# Side-chain replacements in a minibinder for a Diabrotica fatty acid-binding protein

The surface covered by the binder spans a helix, an adjoining loop and several strands of the target, a liver-like fatty acid-binding protein from Diabrotica. It mixes hydrophobic patches with exposed charges. The binder is an 83-residue minibinder with three helices.

Target sequence: MIPSGSYTVSDKGTFQDYLKAIGYSGDVVIFTLDVIHDGDRFTINEKHGDRVKSTTFTVGEEFDEIIMGKPVPSMASIDNDTLTIKNGDTTKTFTVTPTGLEILYKTQNASGTLIFKKD

Starting binder sequence: MSEEEKRRLREKFERNLAVLERIIETGENREFADMALYSLKETREEIREAGEEVTAEELARFERLEGELERLQELERERLARQ

Computed backbone of the complex, before any changes:
Amino acid sequence: MIPSGSYTVSDKGTFQDYLKAIGYSGDVVIFTLDVIHDGDRFTINEKHGDRVKSTTFTVGEEFDEIIMGKPVPSMASIDNDTLTIKNGDTTKTFTVTPTGLEILYKTQNASGTLIFKKD
Amino acid sequence: MSEEEKRRLREKFERNLAVLERIIETGENREFADMALYSLKETREEIREAGEEVTAEELARFERLEGELERLQELERERLARQ
């Protein structure tokens, strides 16, 4: 199970390659995730400086993740302490590491990892 | 900071302006809008630390795009509150 806490990007991994593959030419920046949960109820705060995007969901129940003002049908699942969130055609798989988290971003034809240190 | 490094920062700023603008216009890769915006803020601060500033045109584009992103996010918050 992912420990509740604050996680900050510590290694860009292959995330830049993933972004390029899906047509995103911007630069990866360092940002922070707050992961908060009690049982299967999660809140994830994605923080880029003073901007916070907060998403709350219950594993196994459909929810909308708000992306640039638009709800995207989404679902989260847990398997062997790994959290997977599906947003439309994209999945994000959160895996606990010795120092924090790794997120695998995946689409139909591309994938990449972003590595976080627990603060 | 060298003139080459300053030029690279300005090119980075323009590149990420175009990225954010494309996200807003097309809706593609919208999940990265906040990352694009933060890259712009961070790069602008790097330029300012080097004793320079983005052009007035670049700043106007940046402010317009930031405002549009905030407006879209506010509209969605209002929609959800009415449910």
């Amino acid at each position: 199970m992912i420990p509740s806490g604050s996680y900050t990007v510590s290694d860009k991994g292959t995330f830049q390659d993933y972004l390029k593959a899906i047509g995103y030419s911007g630069d990866v920046v360092i940002f922070t995730l707050d992961v908060i949960h009690d049982g299967d109820r999660f809140t994830i705060n994605e923080k880029h400086g003073d901007r916070v995007k907060s998403t709350t969901f219950t594993v196994g129940e459909e929810f909308d993740e708000i992306i640039m003002g638009k709800p995207v049908p989404s679902m989260a699942s847990i398997d062997n302490d790994t959290l997977t969130i599906k947003n439309g055609d994209t999945t994000k798989t959160f895996t606990v590491t010795p120092t924090g988290l790794e997120i695998l971003y995946k689409t139909q034809n591309a994938s990449g990892t972003l590595i976080f240190k627990k603060d | 900071m060298s003139e080459e490094e300053k030029r690279r920062l300005r090119e980075k700023f323009e590149r990420n302006l175009a990225v954010l603008e494309r996200i807003i216009e097309t809706g593609e890769n919208r999940e990265f809008a906040d990352m694009a915006l933060y890259s712009l803020k961070e790069t602008r601060e790097e330029i300012r630390e080097a004793g320079e500033e983005v052009t007035a045109e670049e700043l106007a584009r940046f402010e317009r795009l930031e405002g549009e992103l905030e407006r879209l996010q506010e509209l969605e918050r209002e929609r959800l509150a009415r449910q």

All structures here, and all judgments of whether binding rises, falls or holds, come from computation rather than measurement. Each mutant is made from, and compared with, the parent sequence, meaning the best design up to that point. Replacements are always in the binder.

## 1. Mutant F32E

The interface with the target after F32E is predicted to be much less stable. Binder Phe32, in the loop before helix 2, rests against target Phe15, Leu19, Ile22 and Tyr24. With glutamate there, the model cannot place the binder reliably. A likely reason is that this hydrophobic patch offers a carboxylate little in return for the water it must shed.

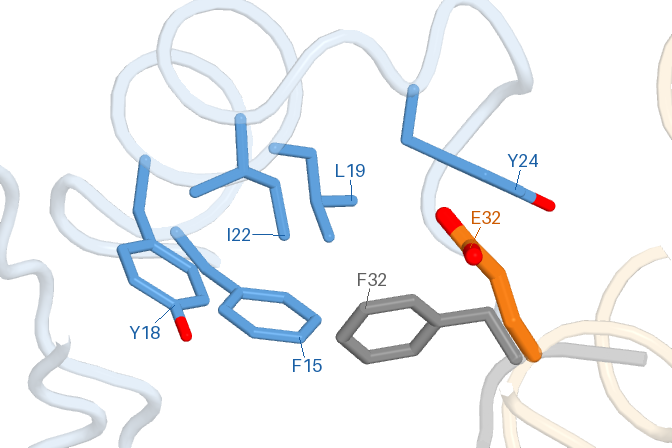
F32E laid onto the parent's pose, with the old side chain gray, the new one orange, and target Phe15, Tyr18, Leu19, Ile22 and Tyr24 blue. Dashes in these pictures mark polar contacts in a single prediction; the text goes by what most predictions agree on, which may be fewer bonds.

## 2. Mutant M35K

What M35K produces is much weaker predicted binding. Binder Met35, on helix 2, lies among target Phe15, Tyr24, Val29 and His48, whereas the mutant has no dependable binding geometry. Lysine is similarly long and flexible, but its charged tip probably suits these largely nonpolar surroundings poorly.

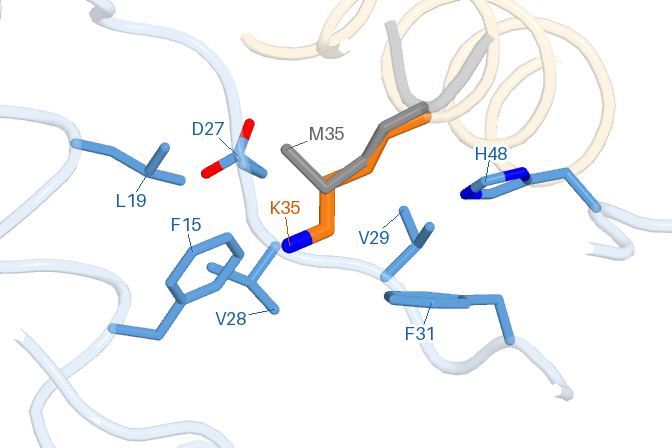
M35K laid onto the parent's pose, near target Phe15, Leu19, Val29 and His48.

## 3. Mutant M35L

At the same position, M35L weakens predicted binding, though less severely. The contacts of Met35 again give way to an uncertain pose. Since leucine is also hydrophobic, shape seems to matter too: a branched side chain may not fit where the slender methionine does.

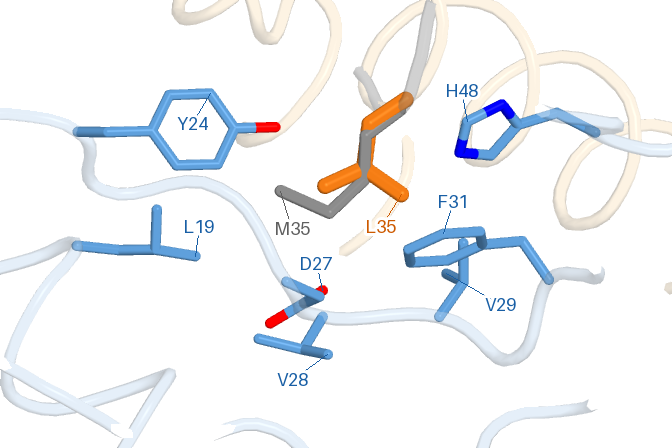
M35L with target Leu19, Tyr24, Val29 and His48.

## 4. Mutant R22Q/I23N

The pair R22Q and I23N, on helix 1, impairs modelled binding. Binder Arg22 has no persistent partner, while Ile23 touches target Met68, and the mutant cannot be docked with confidence. Losing that hydrophobic contact is a plausible cause, but the two replacements are not tested separately.

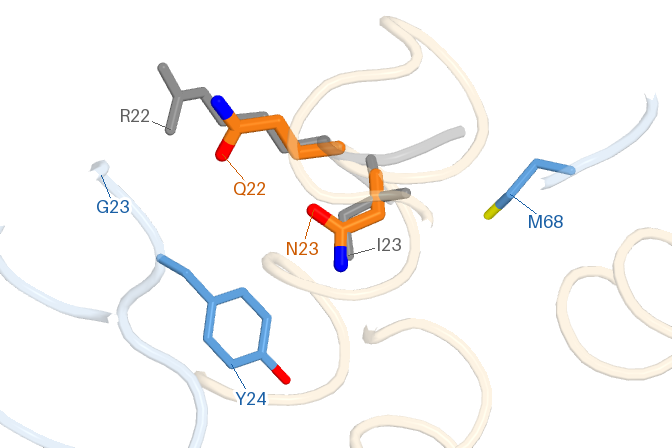
R22Q and I23N with target Gly23, Tyr24 and Met68.

## 5. Mutant N29Q

For the binder carrying N29Q, predicted association is on par with the parent sequence. The longer loop side chain keeps its contact with target Tyr24 and adds a hydrogen bond to the backbone of target Gly23. Among other small shifts, binder Ala33 loses target Met68. An exposed hydrogen bond often gains little because it replaces one to water. The parent sequence is retained.

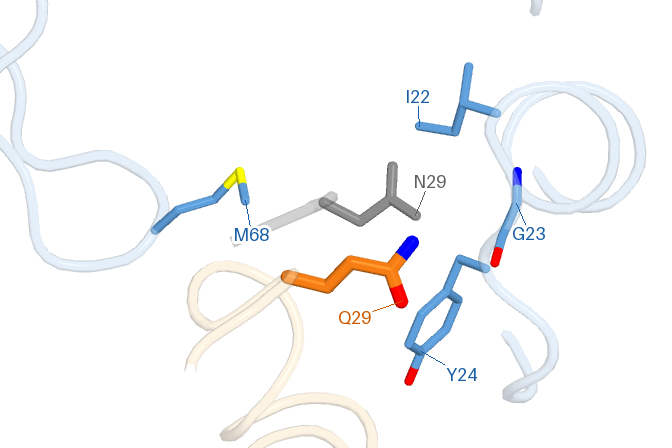
N29Q with target Ile22, Gly23, Tyr24 and Met68.

## 6. Mutant E70Q

The interface after E70Q is predicted to be about as stable as before. Binder Glu70, on helix 3, forms a salt bridge with target Arg51, which glutamine only grazes. That bridge appears dispensable, perhaps because binder Asp34 also pairs with Arg51. Glu70 stays in the parent sequence.

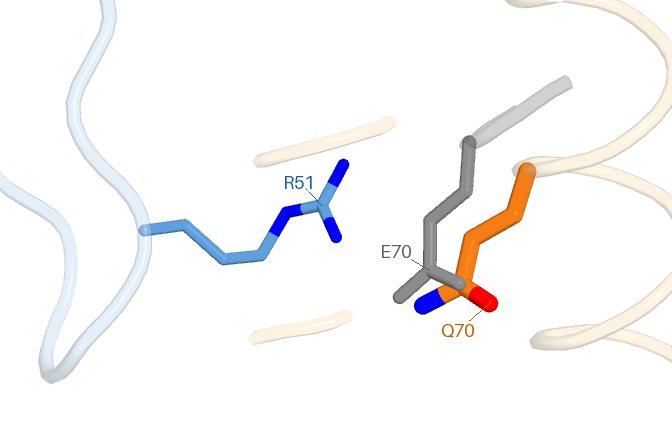
E70Q beside target Arg51.

## 7. Mutant Y38F

What Y38F produces is much tighter predicted binding. Both rings, projecting from helix 2, lie against target Val29, His48 and Gly49, so the contacts alone do not explain the gain. The only chemical difference is the hydroxyl group, which may be costly to bury without a good hydrogen-bonding partner. This mutant becomes the parent sequence.

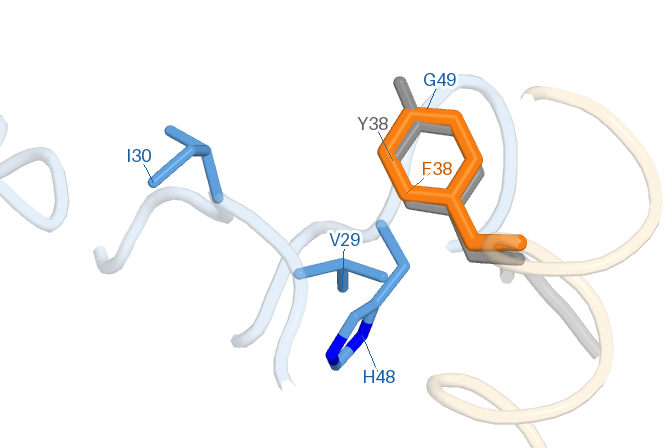
Y38F with target Val29, Ile30, His48 and Gly49.

## 8. Mutant E31Y

In the binder's loop, E31Y greatly weakens predicted binding. Glutamate and tyrosine both touch target Ile67, leaving the loss unexplained by contacts. A hydrophobic neighbor on the target is evidently not enough to make an aromatic replacement useful.

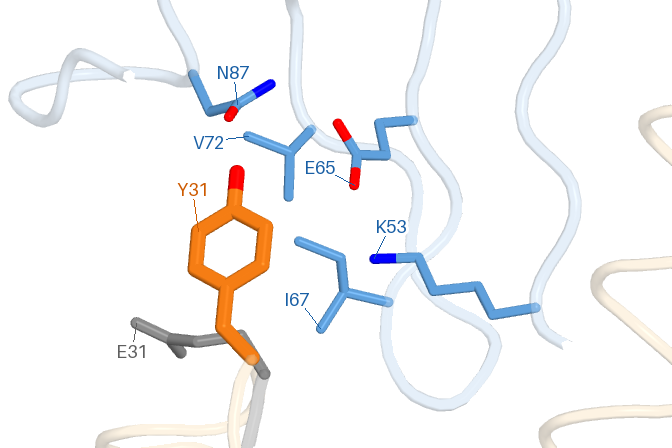
E31Y with target Lys53, Glu65, Ile67, Val72 and Asn87.

## 9. Mutant R30Y

R30Y is instructive because it impairs predicted binding. Binder Arg30, in the loop, lies against target Ile67 and Met68, close to the like charge of target Lys70. Tyrosine keeps the hydrophobic contacts and removes that repulsion. Elsewhere, binder Ile23 gains target Tyr24 and binder Glu70 bridges to target Arg51, but binder Leu69 loses target Met68. That lost contact may contribute, although the balance is not obvious from the structure.

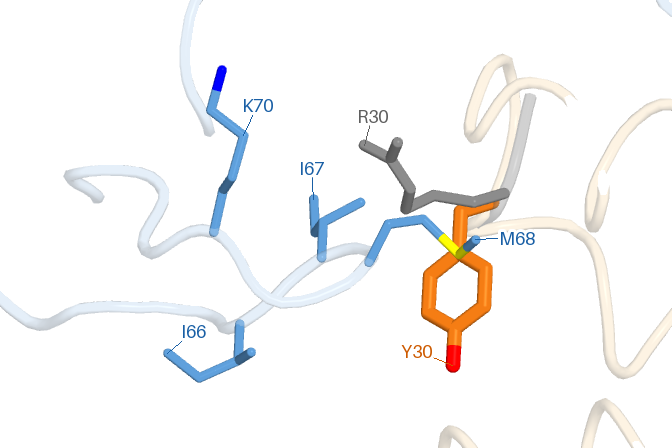
R30Y with target Ile66, Ile67, Met68 and Lys70.

## 10. Mutant M35P/E70M

With M35P and E70M together, predicted association is strongly disfavored relative to the parent sequence. In the parent, binder Met35 contacts target Leu19, Tyr24 and Val29, while Glu70 only brushes target Arg51. The mutant has no trustworthy pose. Proline would shorten the side chain and could distort helix 2, but E70M may share the responsibility.

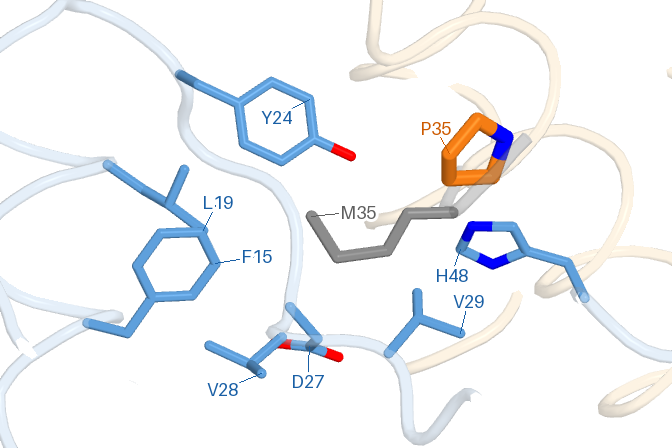
M35P with target Phe15, Leu19, Tyr24, Val29 and His48.

## 11. Mutant K12L

The interface after K12L is predicted to be much less stable. Binder Lys12, on helix 1, rests against target Asp27, and with leucine the binder's placement becomes uncertain. Although the lysine forms no salt bridge in the model, its positive charge probably complements this acidic spot in a way leucine cannot.

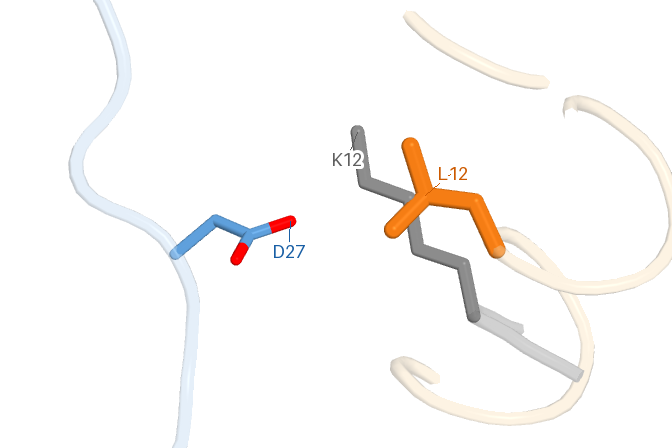
K12L beside target Asp27.

## 12. Mutant D34N

What D34N produces is weaker predicted binding. On helix 2, asparagine preserves the contacts of Asp34 with target His48 and Arg51 but loses the salt bridge to Arg51. Binder Glu70 now bridges to that arginine, while binder Lys41 brings a like charge near it and binder Glu76 loses target Ile66. Comparison with E70Q suggests that Asp34 is the more valuable acidic partner for Arg51.

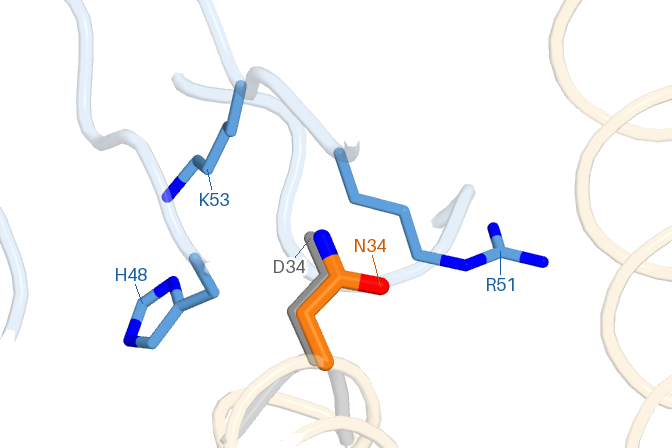
D34N with target His48, Arg51 and Lys53.

## 13. Mutant K12R/R30Y

Combining K12R on helix 1 with R30Y in the loop weakens predicted binding. Binder Arg12 keeps the contact with target Asp27, and the other changes repeat those of R30Y alone. Because the outcome is also similar, R30Y could account for the loss. Arginine thus seems better tolerated than leucine at position 12, consistent with a preference for positive charge.

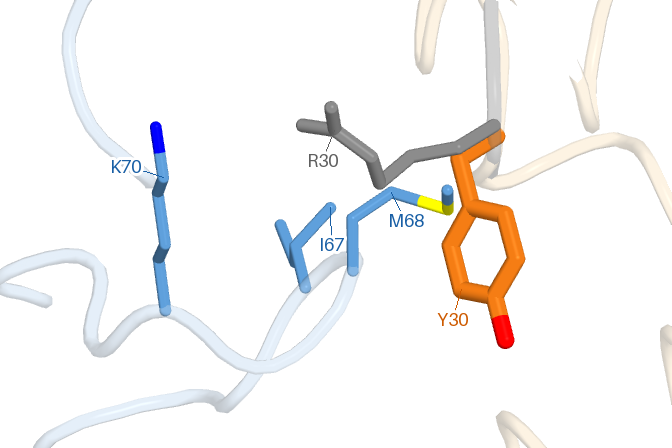
R30Y with target Ile67, Met68 and Lys70.

## 14. Mutant E42D

E42D deserves attention because it sharply impairs modelled binding. Binder Glu42 makes only glancing contact with target Val29, and the shorter aspartate has no lasting partner. Binder Met35 also loses target Tyr24. These changes seem small for so large an effect. Aspartate favors helices less than glutamate does, so it may disturb the way helix 2 presents its side chains.

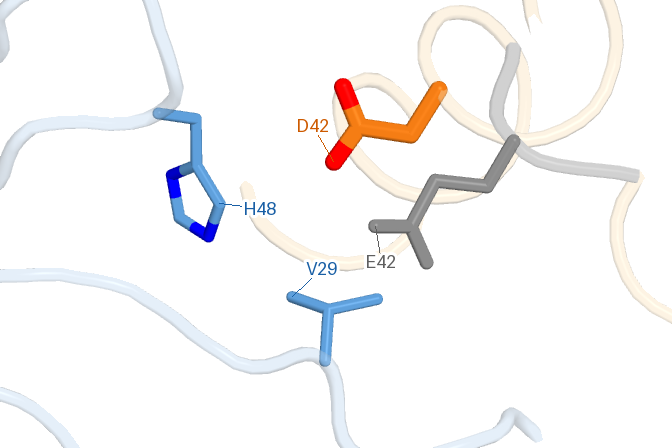
E42D with target Val29 and His48.

## 15. Mutant F32I/F38Y

For the binder carrying F32I and F38Y, predicted association is strongly disfavored. In the parent sequence, Phe32 covers target Leu19, Ile22 and Tyr24, and Phe38 covers target Val29, His48 and Gly49. No convincing complex emerges for the mutant. F38Y undoes a large earlier gain, so any additional cost of isoleucine at position 32 remains unresolved.

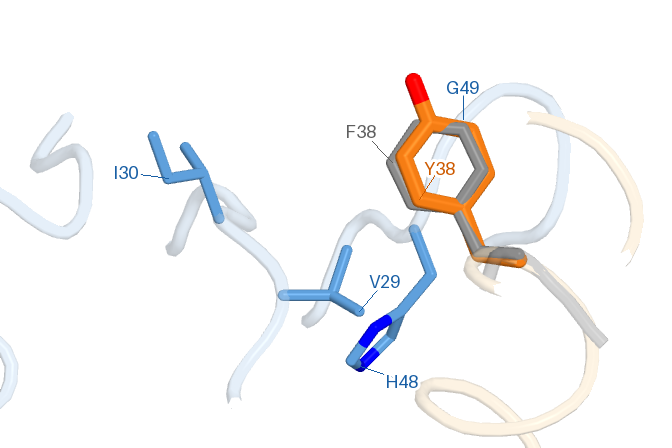
F38Y with target Val29, Ile30, His48 and Gly49.

## 16. Mutant E70F

The interface after E70F is predicted to be much less stable. Phenylalanine lies against target Arg51, which binder Glu70 scarcely reaches in this parent. Glutamine was tolerated earlier, so lost charge is an unlikely explanation by itself. The bulky ring may instead interfere with the polar interactions around Arg51.

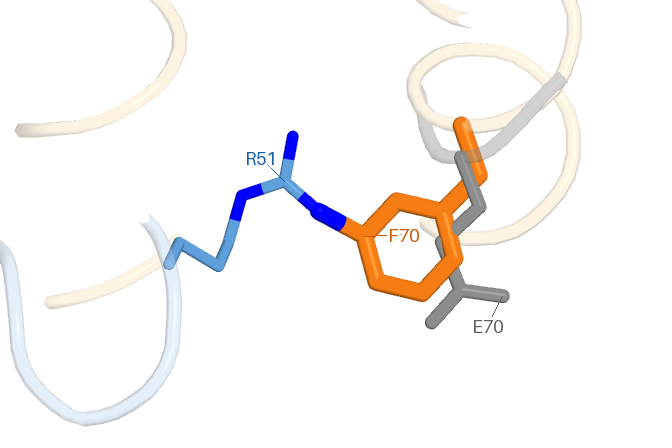
E70F beside target Arg51.

## 17. Mutant R79L

What R79L produces is much tighter predicted binding. Binder Arg79, near the end of helix 3, skims target Gly69 and Pro71, while leucine skims target Ile66 and Gly69. Such light contacts do not fully explain the gain, but an uncharged, helix-favoring side chain may suit this nonpolar edge better. The mutant, which also carries Y38F, becomes the parent sequence.

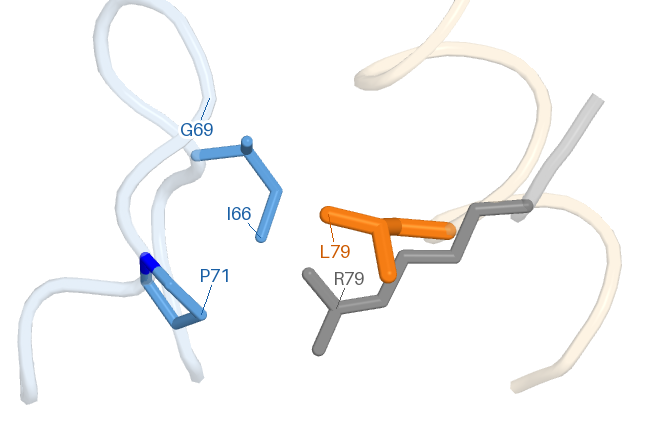
R79L with target Ile66, Gly69 and Pro71.

## 18. Mutant V19A/E76D

V19A on helix 1, together with E76D on helix 3, strengthens predicted binding. Binder Ala19 keeps target Tyr24 but gives up the contacts of valine with target Ser25 and Gly26. Binder Asp76 loses the glutamate's salt bridge to target Lys53, keeps target Ile66, touches Met68, and hydrogen-bonds to the backbone of Met68 and Gly69. Binder Leu79 also settles against target Gly69.

The new backbone bonds may hold helix 3 more closely, though neither replacement is isolated. Both are carried forward.

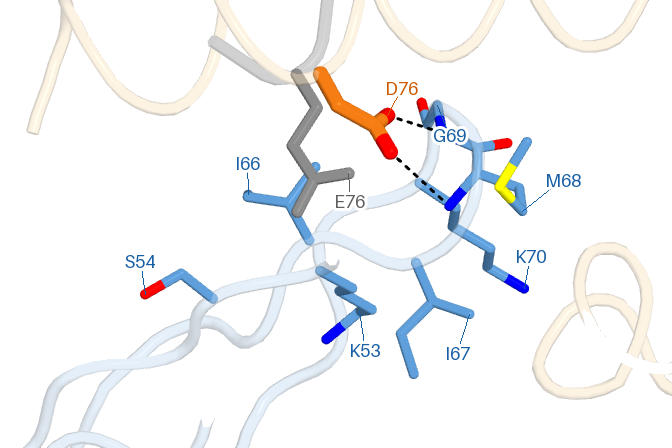
E76D with target Lys53, Ile66, Ile67, Met68 and Gly69.

## The resulting design

The best design overall carries V19A, Y38F, E76D and R79L. It is predicted to bind much better than the starting binder, and its interface is modelled with confidence.

Final binder sequence: MSEEEKRRLREKFERNLAALERIIETGENREFADMALFSLKETREEIREAGEEVTAEELARFERLEGELERLQELDRELLARQ

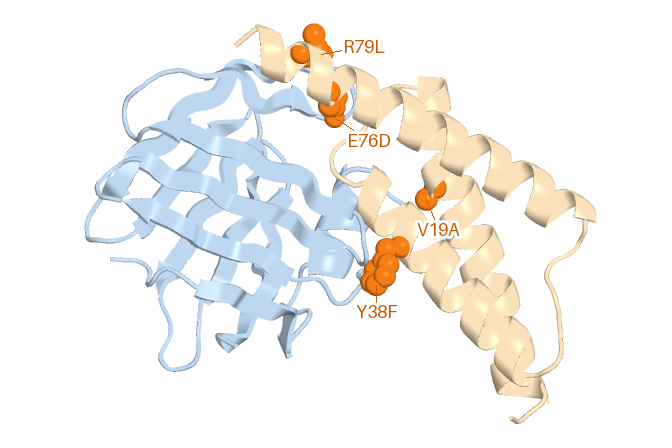
The final complex, with the target pale blue, the binder pale orange, and side chains that differ from the start as orange spheres.

## What the target asks of a binder

The predictions favor a hydrophobic center with closely matched shapes. Binder Phe32 covers target Phe15, Leu19, Ile22 and Tyr24, and the unbranched Met35 fits against target Leu19, Tyr24 and Val29. At binder position 38, a ring without a hydroxyl is preferred against target Val29, His48 and Gly49.

Around this center, they favor a positive side chain at binder position 12 near target Asp27, and aspartate at position 34 opposite target Arg51. Along target Ile66 to Gly69, they favor leucine at binder position 79 and, in combination with Ala19, an aspartate at position 76 that bonds to the target's backbone.

The predictions argue against glutamate at binder position 32, lysine or leucine at 35, leucine at 12, asparagine at 34 and aspartate at 42. They also disfavor the aromatic rings tried at positions 30, 31 and 70, so added hydrophobic bulk at the rim is best avoided.